User: The target is Dynactin subunit 1, with this sequence: MSLQLGSRVEVTGKNVLGTVAYLGNTSFAVGKWVGIILDEPKGKNNGLVNGKQYFECDENCGLFVKQNQLTLIDESGNRIDLSSLETSTPASKLVTPKAGSRLSR

The starting minibinder is: SQREAFVRKLREKLKNLAPQKVVNAAINQALDEVMAKHGDRLGYRHVSEIGDKMVEKFRARGVNVDNNELAIDGAVYDALQEVIEEERARQ

A model of the two together, with the target as the first chain:
Amino acid sequence: MSLQLGSRVEVTGKNVLGTVAYLGNTSFAVGKWVGIILDEPKGKNNGLVNGKQYFECDENCGLFVKQNQLTLIDESGNRIDLSSLETSTPASKLVTPKAGSRLSR
Amino acid sequence: SQREAFVRKLREKLKNLAPQKVVNAAINQALDEVMAKHGDRLGYRHVSEIGDKMVEKFRARGVNVDNNELAIDGAVYDALQEVIEEERARQ
Repeated sequence: MSLQLGSRVEVTGKNVLGTVAYLGNTSFAVGKWVGIILDEPKGKNNGLVNGKQYFECDENCGLFVKQNQLTLIDESGNRIDLSSLETSTPASKLVTPKAGSRLSR
Repeated sequence: SQREAFVRKLREKLKNLAPQKVVNAAINQALDEVMAKHGDRLGYRHVSEIGDKMVEKFRARGVNVDNNELAIDGAVYDALQEVIEEERARQ
């Protein structure tokens, strides 16, 4: 598993390339998320979500997904399909200190 | 069925977003469109499109979801993962 900030990825199902800009938990949902700046405006945000700045990009170029929604593209152009990886990776390996998410209202 | 289990789980995860009738309607309308386009078998490749459609259906019903798009996508993913894992366990 080699996702890191700056990794090039393709989002399965959207057929679009992007660059990883965020890895970690969010305030809206449990588990590890991958924030991506897409090459095309096929996303859902600009990196600022509910008052928290996760990354910065043009409107609709930002997208949050789970890692098994991605294909990693290495520097040689090889595609490494992450869709066979479940997000059942133990959360303790993904944890940085952060407040728990509360989904309310 | 896969759809029934998915709807049940997704409705529960989004129960605090809007009244249950609105949530249930948004889920079913989104699934009607996604499944009409892609067939009855849901996979992780459909998560983003289901999320997009649910946002659309919430907005059409007057629900402001501008600050909930990530939570909606997360709920879609989590509900689908649970259904897939339960199906696998029944094999």

Advisor: Every structure and binding effect described here is a computational prediction, not a measurement.

User: If p.Leu70Ile/p.Asp73Ala goes into the binder, is the complex more or less stable?

Advisor: Less stable, by prediction. In the binder's fourth helix, Leu70 nestles against target Thr26, Phe28, Trp33 and Phe64, while Asp73 forms a salt bridge with target Lys44. Isoleucine branches closer to the backbone and alanine has no charge, so either could be responsible. The variant cannot be placed reliably, and the starting sequence remains the working design.

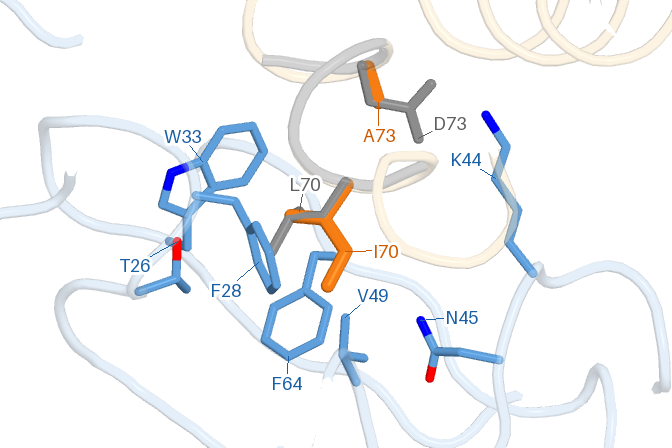
Mutations p.Leu70Ile/p.Asp73Ala overlaid on the earlier pose, with old side chains gray, new ones orange, and target residues, including Phe28, Trp33 and Lys44, blue. Only one of the repeated predictions is pictured each time, with dashes for its possible hydrogen bonds; only those that persist from model to model count as bonds in the text.

User: Does p.Asp52Asn/p.Asn67Ala/p.Tyr77Pro give the target a stronger partner than the working design?

Advisor: No, a weaker one is predicted, with no dependable pose. Binder Asp52 pairs with target Lys14 and Lys44, binder Asn67 has a backbone hydrogen bond to target Asn50, and binder Tyr77 meets target Lys66, Asn68 and Thr87. Losing the charge may hurt, as may putting proline inside a helix.

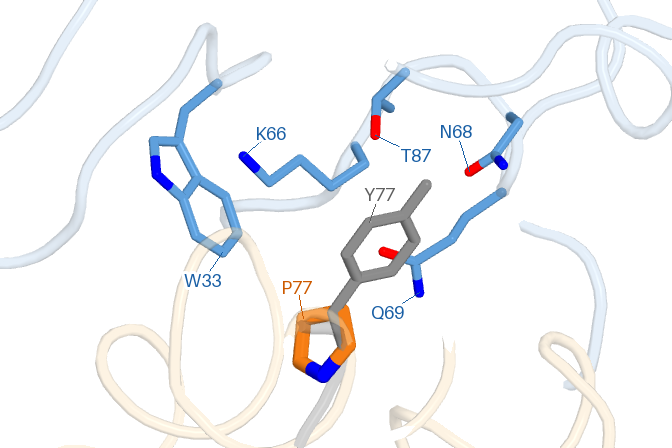
Mutation p.Tyr77Pro overlaid on the earlier pose, with target Lys66, Asn68 and Thr87.

User: Is the p.Val47Tyr/p.Asp52Ser/p.Ala71Leu variant a stronger binder?

Advisor: No, it is modelled as weaker, and its placement is uncertain. Binder Val47 rests against target Gln69, and binder Ala71 grazes target Phe28. Larger side chains might crowd these spots, while serine cannot replace the salt bridges of binder Asp52.

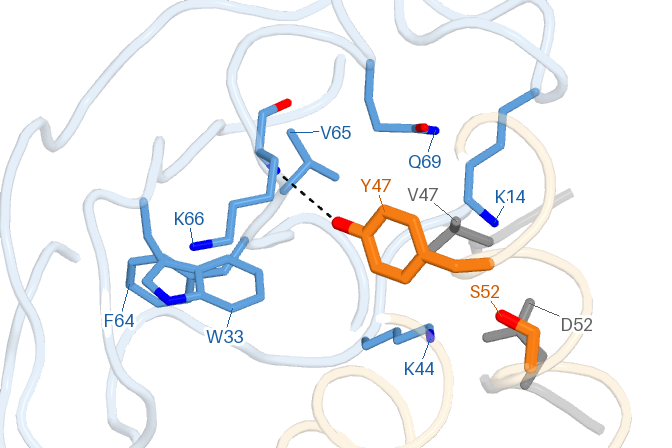
Mutations p.Val47Tyr/p.Asp52Ser with target Lys14, Lys44 and Gln69.

User: Is p.Gly51Ala/p.Glu69Lys bad news for binding?

Advisor: Yes, the prediction is unfavorable. Binder Gly51 and Glu69 only brush target Lys44. A new lysine could repel that residue, and an added methyl group could crowd it, but without a trustworthy pose both ideas are tentative.

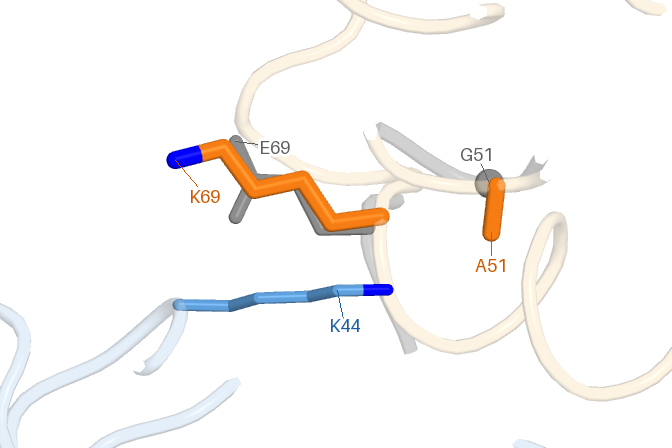
Mutations p.Gly51Ala/p.Glu69Lys with target Lys44.

User: With p.Asn16Gly/p.Glu69Tyr/p.Asp73Ala, is the complex more or less stable?

Advisor: Less stable, as computed, with no settled arrangement. The binder's loop residue Asn16 has no lasting target contact. The other mutations remove acids near target Lys44, including its salt-bridge partner, binder Asp73. That suggests negative charge is useful here, although no mutation is tested alone.

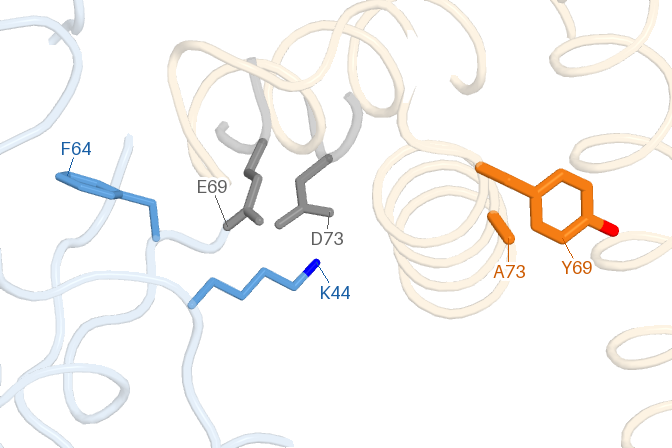
Mutations p.Glu69Tyr/p.Asp73Ala overlaid on the earlier pose, with target Lys44 and Phe64.

User: Does p.Arg45Asn/p.Val47Thr give the target a stronger partner?

Advisor: No, a weaker one is expected. In the binder's third helix, Arg45 skims target Thr12 and Gly13, and Val47 leans on target Gln69. Asparagine shortens the reach, and threonine adds polarity to a valine-like shape. The new pose is unresolved, and these modest contacts do not clearly explain the loss.

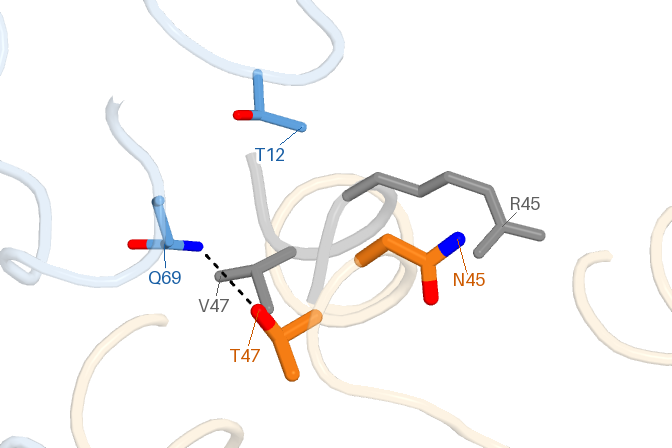
Mutations p.Arg45Asn/p.Val47Thr with target Thr12 and Gln69.

User: Does the p.Ala18Trp/p.Gly51Tyr/p.Tyr77Glu variant bind more strongly than the working design?

Advisor: No, predicted binding is weaker, with no reliable placement. Binder Ala18 makes no steady contact. Tyrosine at binder position 51 may be too bulky beside target Lys44, and glutamate at 77 removes the ring lying against target Lys66 and Asn68.

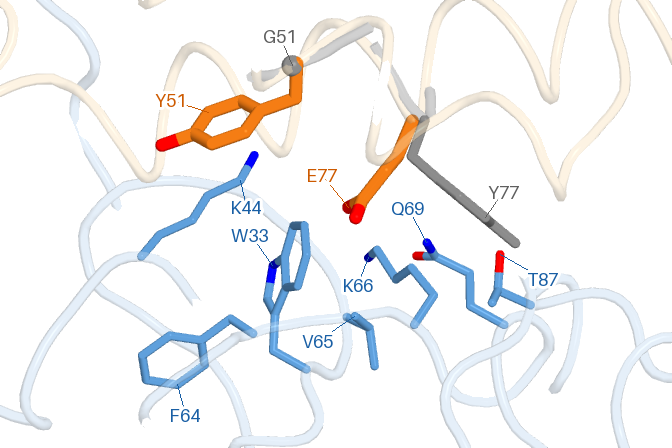
Mutations p.Gly51Tyr/p.Tyr77Glu overlaid on the earlier pose, with target Lys44, Lys66 and Thr87.

User: Is p.Val47Pro/p.Gly51Val bad news for binding?

Advisor: Yes, according to the prediction. Both sit in the binder's third helix, with Val47 against target Gln69 and Gly51 just reaching target Lys44. Proline could distort the helix and valine could obstruct the approach, though the variant's pose is too uncertain to tell.

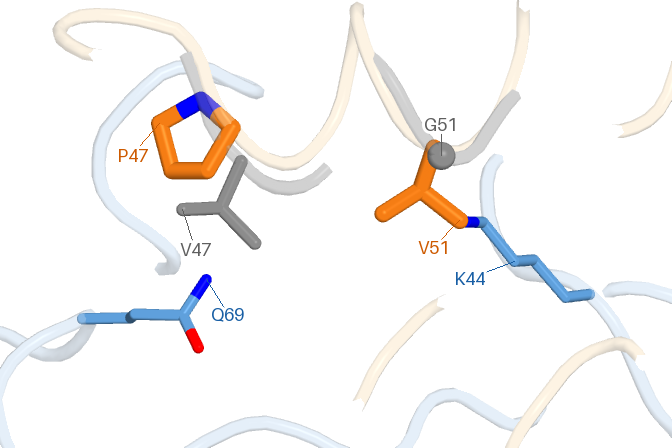
Mutations p.Val47Pro/p.Gly51Val overlaid on the earlier pose, with target Lys44 and Gln69.

User: If p.Ser48Glu/p.Gln81Glu goes in, is the complex more or less stable?

Advisor: More stable, by prediction, so this becomes the working design. Binder Ser48 simply rests on target Lys14. The longer, charged Glu48 keeps that contact and adds a salt bridge to target Lys44 and a hydrogen bond to target Gln69. Binder position 81 gives up its hydrogen bond to target Thr87 and only grazes target Asn68.

The pose also shifts: binder Tyr44 settles against target Asn68, and binder Asp78 pairs with target Lys66. Binder Asp73 loses its packing against target Lys44 but retains the salt bridge. The new Glu48 looks like the main contributor, but its effect is not isolated.

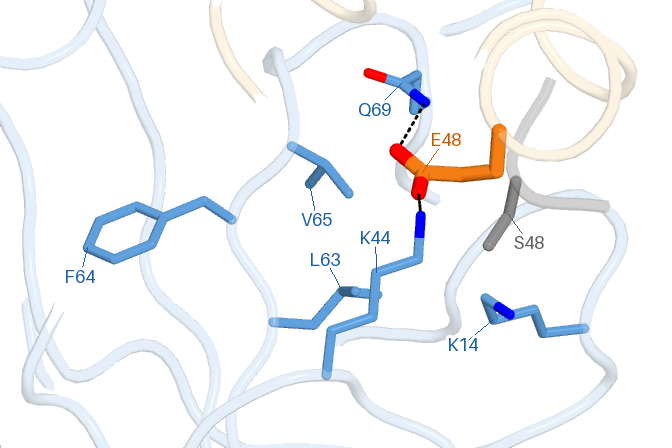
Mutation p.Ser48Glu with target Lys14, Lys44 and Gln69.

User: Does p.Glu48Asp/p.Tyr77Thr/p.Glu81Asn make a stronger partner than this working design?

Advisor: No, a far weaker one is predicted, without a dependable pose. Aspartate keeps the charge of binder Glu48 but may fall short of target Lys44 and Gln69. Threonine removes the binder ring that lies along target Lys66, Asn68 and Gln69. Binder Glu81 has little contact to lose.

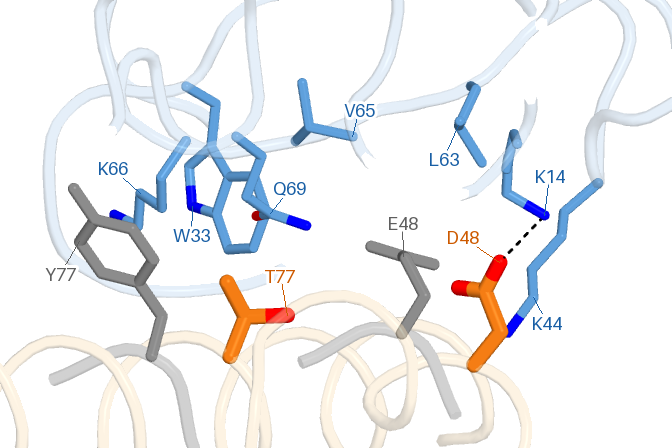
Mutations p.Glu48Asp/p.Tyr77Thr with target Lys14, Lys44, Lys66 and Gln69.

User: Is the p.Ala71Ile/p.Gly74Lys variant a stronger binder?

Advisor: No, it is computed to be weaker. Binder Ala71 lightly touches target Phe28 and Ala29, as binder Gly74 does target Trp33. Small residues may let the fourth helix lie close to this aromatic patch, although no clear pose emerges to confirm crowding.

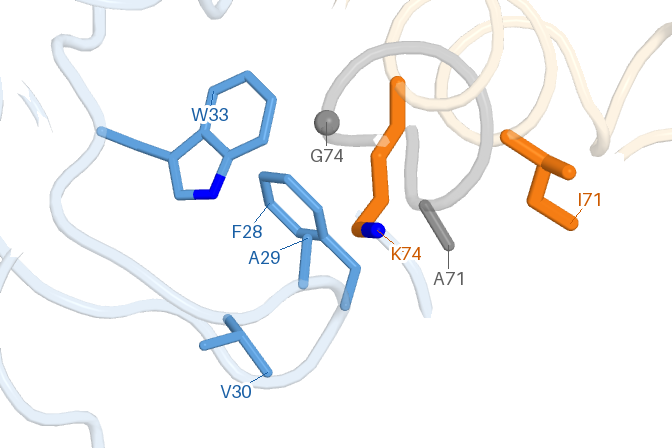
Mutations p.Ala71Ile/p.Gly74Lys with target Phe28, Ala29 and Trp33.

User: Is p.Asp52Gln/p.Ala71Ile/p.Asp73Glu bad news for binding?

Advisor: Yes, predicted binding is much worse, and the placement is unclear. Binder Asp52 and Asp73 each pair with target Lys44. Neutralizing one and lengthening the other could disrupt that arrangement, while isoleucine again adds bulk near target Phe28.

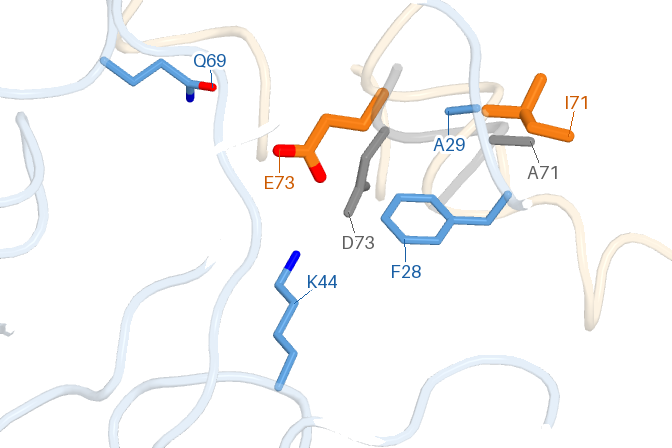
Mutations p.Ala71Ile/p.Asp73Glu with target Phe28, Ala29 and Lys44.

User: Does p.Asn67His/p.Tyr77Arg leave the complex more or less stable?

Advisor: Far less stable in the model, with no reliable pose. In the working design, binder Asn67 only brushes target Asn50, while binder Tyr77 lies against target Lys66 and hydrogen-bonds to target Asn68. Arginine would bring positive charge beside that lysine, so repulsion is plausible, but histidine's part cannot be separated here.

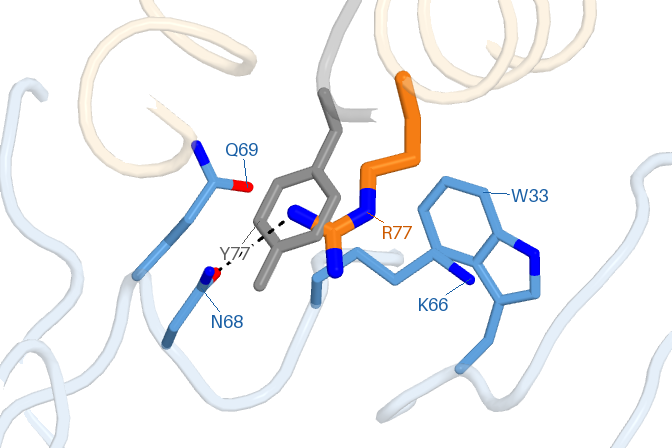
Mutation p.Tyr77Arg with target Lys66, Asn68 and Gln69.

User: Does p.Gly74Lys/p.Gln91Met give the target a stronger partner?

Advisor: No, a weaker one is expected, and its position is unresolved. The binder's terminal Gln91 has no persistent contact, so suspicion falls on replacing binder Gly74 with a long, charged side chain beside target Trp33. This fits the earlier variant with that lysine, though neither isolates it.

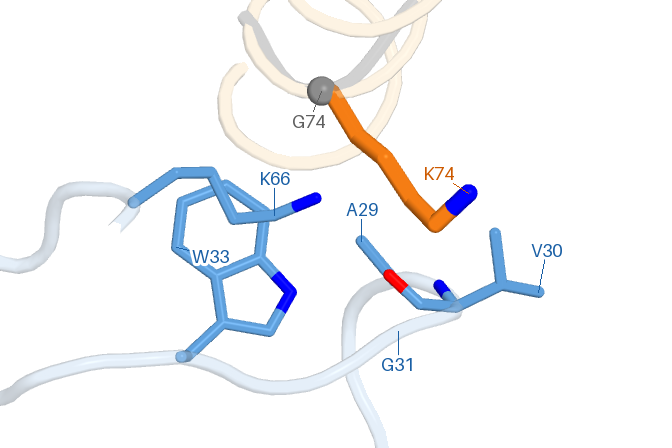
Mutation p.Gly74Lys overlaid on the earlier pose, with target Ala29, Trp33 and Lys66.

User: Is the p.Glu49Asp/p.Asn67His/p.Tyr77Asn variant a stronger binder?

Advisor: Yes, it is predicted to be far stronger and becomes the working design. In the binder's loop, His67 presses against target Asn50 and hydrogen-bonds to it, where asparagine hardly reaches. Binder Asn77 has less packing than tyrosine, but stays against target Lys66, keeps a hydrogen bond to target Asn68 and adds one to target Gln69. A compact amide, able to donate and accept hydrogen bonds, seems to suit these polar neighbors.

Binder position 49 has no steady contact before or after. Because His67 also appears in the poorly rated Arg77 variant, it does not guarantee a gain, and the credit stays with the combination.

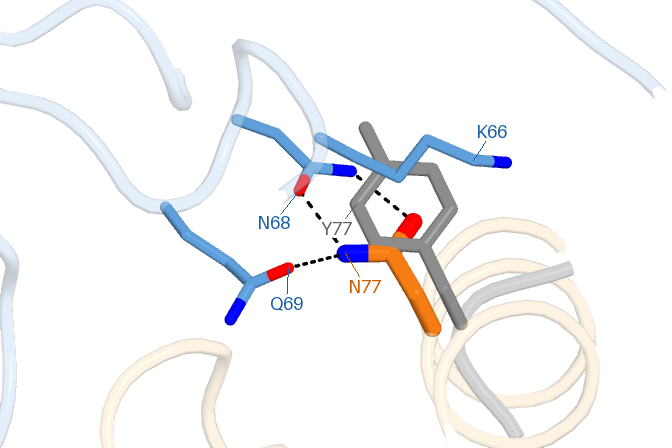
Mutation p.Tyr77Asn with target Lys66, Asn68 and Gln69.

User: Is p.Arg45Ala/p.Glu48Gln/p.Leu70Arg bad news for this working design?

Advisor: Yes, computed binding falls sharply. Binder Ala45 still touches target Thr12, as arginine does. Binder Gln48 keeps the contacts with target Lys14 and Gln69 but loses the salt bridge to Lys44. Binder Arg70 retains only target Phe28, giving up leucine's contacts with Trp33, Val49 and Phe64. Lost charge pairing and lost hydrophobic packing probably both matter.

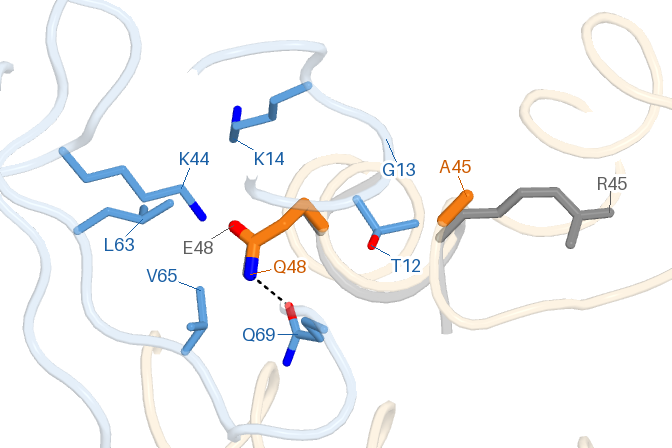
Mutations p.Arg45Ala/p.Glu48Gln with target Thr12, Lys14, Lys44 and Gln69.

User: If p.Lys21Tyr/p.Glu85Arg goes in, is the complex more or less stable?

Advisor: About equally stable, by prediction, so the working design is unchanged. Position 21, in the binder's second helix, makes no lasting contact either way. Binder Arg85 gains a contact with target Glu86, but without a salt bridge or an evident benefit.

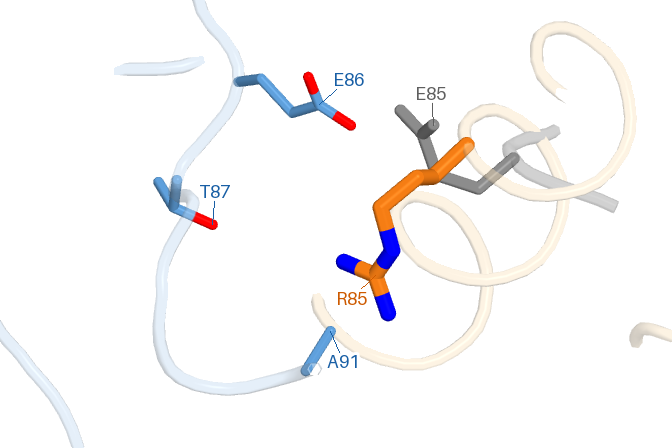
Mutation p.Glu85Arg with target Glu86 and Thr87.

User: Does p.Ala71Asp/p.Asn77Asp/p.Glu81Asp give the target a stronger partner?

Advisor: No, a much weaker one is predicted, with no trustworthy pose. Binder Asp71 would put charge beside the target's nonpolar Phe28 and Ala29. Binder Asp77 lacks asparagine's donor group, which may upset hydrogen bonding with target Asn68 and Gln69. Binder position 81, already near the like-charged target Glu86, stays negative.

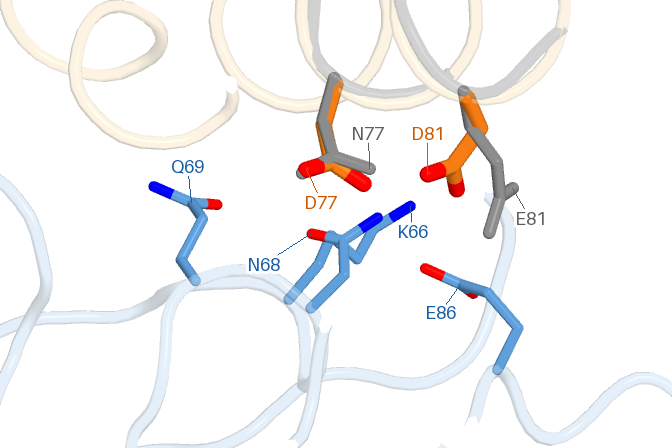
Mutations p.Asn77Asp/p.Glu81Asp overlaid on the earlier pose, with target Lys66, Asn68, Gln69 and Glu86.

User: Which design is best overall?

Advisor: The one carrying p.Ser48Glu/p.Glu49Asp/p.Asn67His/p.Tyr77Asn/p.Gln81Glu. It has a confidently modelled interface and is predicted to bind far better than the starting design.

Its sequence is: SQREAFVRKLREKLKNLAPQKVVNAAINQALDEVMAKHGDRLGYRHVEDIGDKMVEKFRARGVNVDHNELAIDGAVNDALEEVIEEERARQ

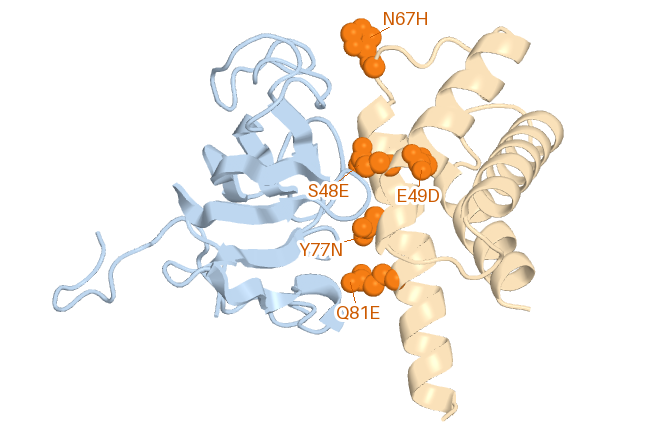
The whole final complex, with the target pale blue, the binder pale orange, and side chains that differ from the start as orange spheres.

User: What does this target want from a binder?

Advisor: The predictions favor a hydrophobic anchor beside well-placed acids. Binder Leu70 covers target Phe28, Trp33, Val49 and Phe64. Binder Glu48, Asp52 and Asp73 gather around target Lys44, while binder Asp78 pairs with target Lys66. Length may matter as well as charge, since variants that shorten the acid at 48 or lengthen the one at 73 fare poorly.

Around this core, the predictions favor hydrogen-bonding side chains: binder His67 for target Asn50, and binder Asn77 for target Asn68 and Gln69. Further packing comes from binder Tyr44 on target Asn68 and Ser83, binder Arg45 on target Thr12, and binder Val47 on target Gln69.

They disfavor removing the acids around target Lys44, enlarging the small binder residues at 51, 71 and 74, putting charge at 70 or 77, and placing proline in the contacting helices. Binder Glu81 remains close to target Glu86, so it may be a passenger rather than an asset. Every variant combines mutations, which makes each single-position preference an inference.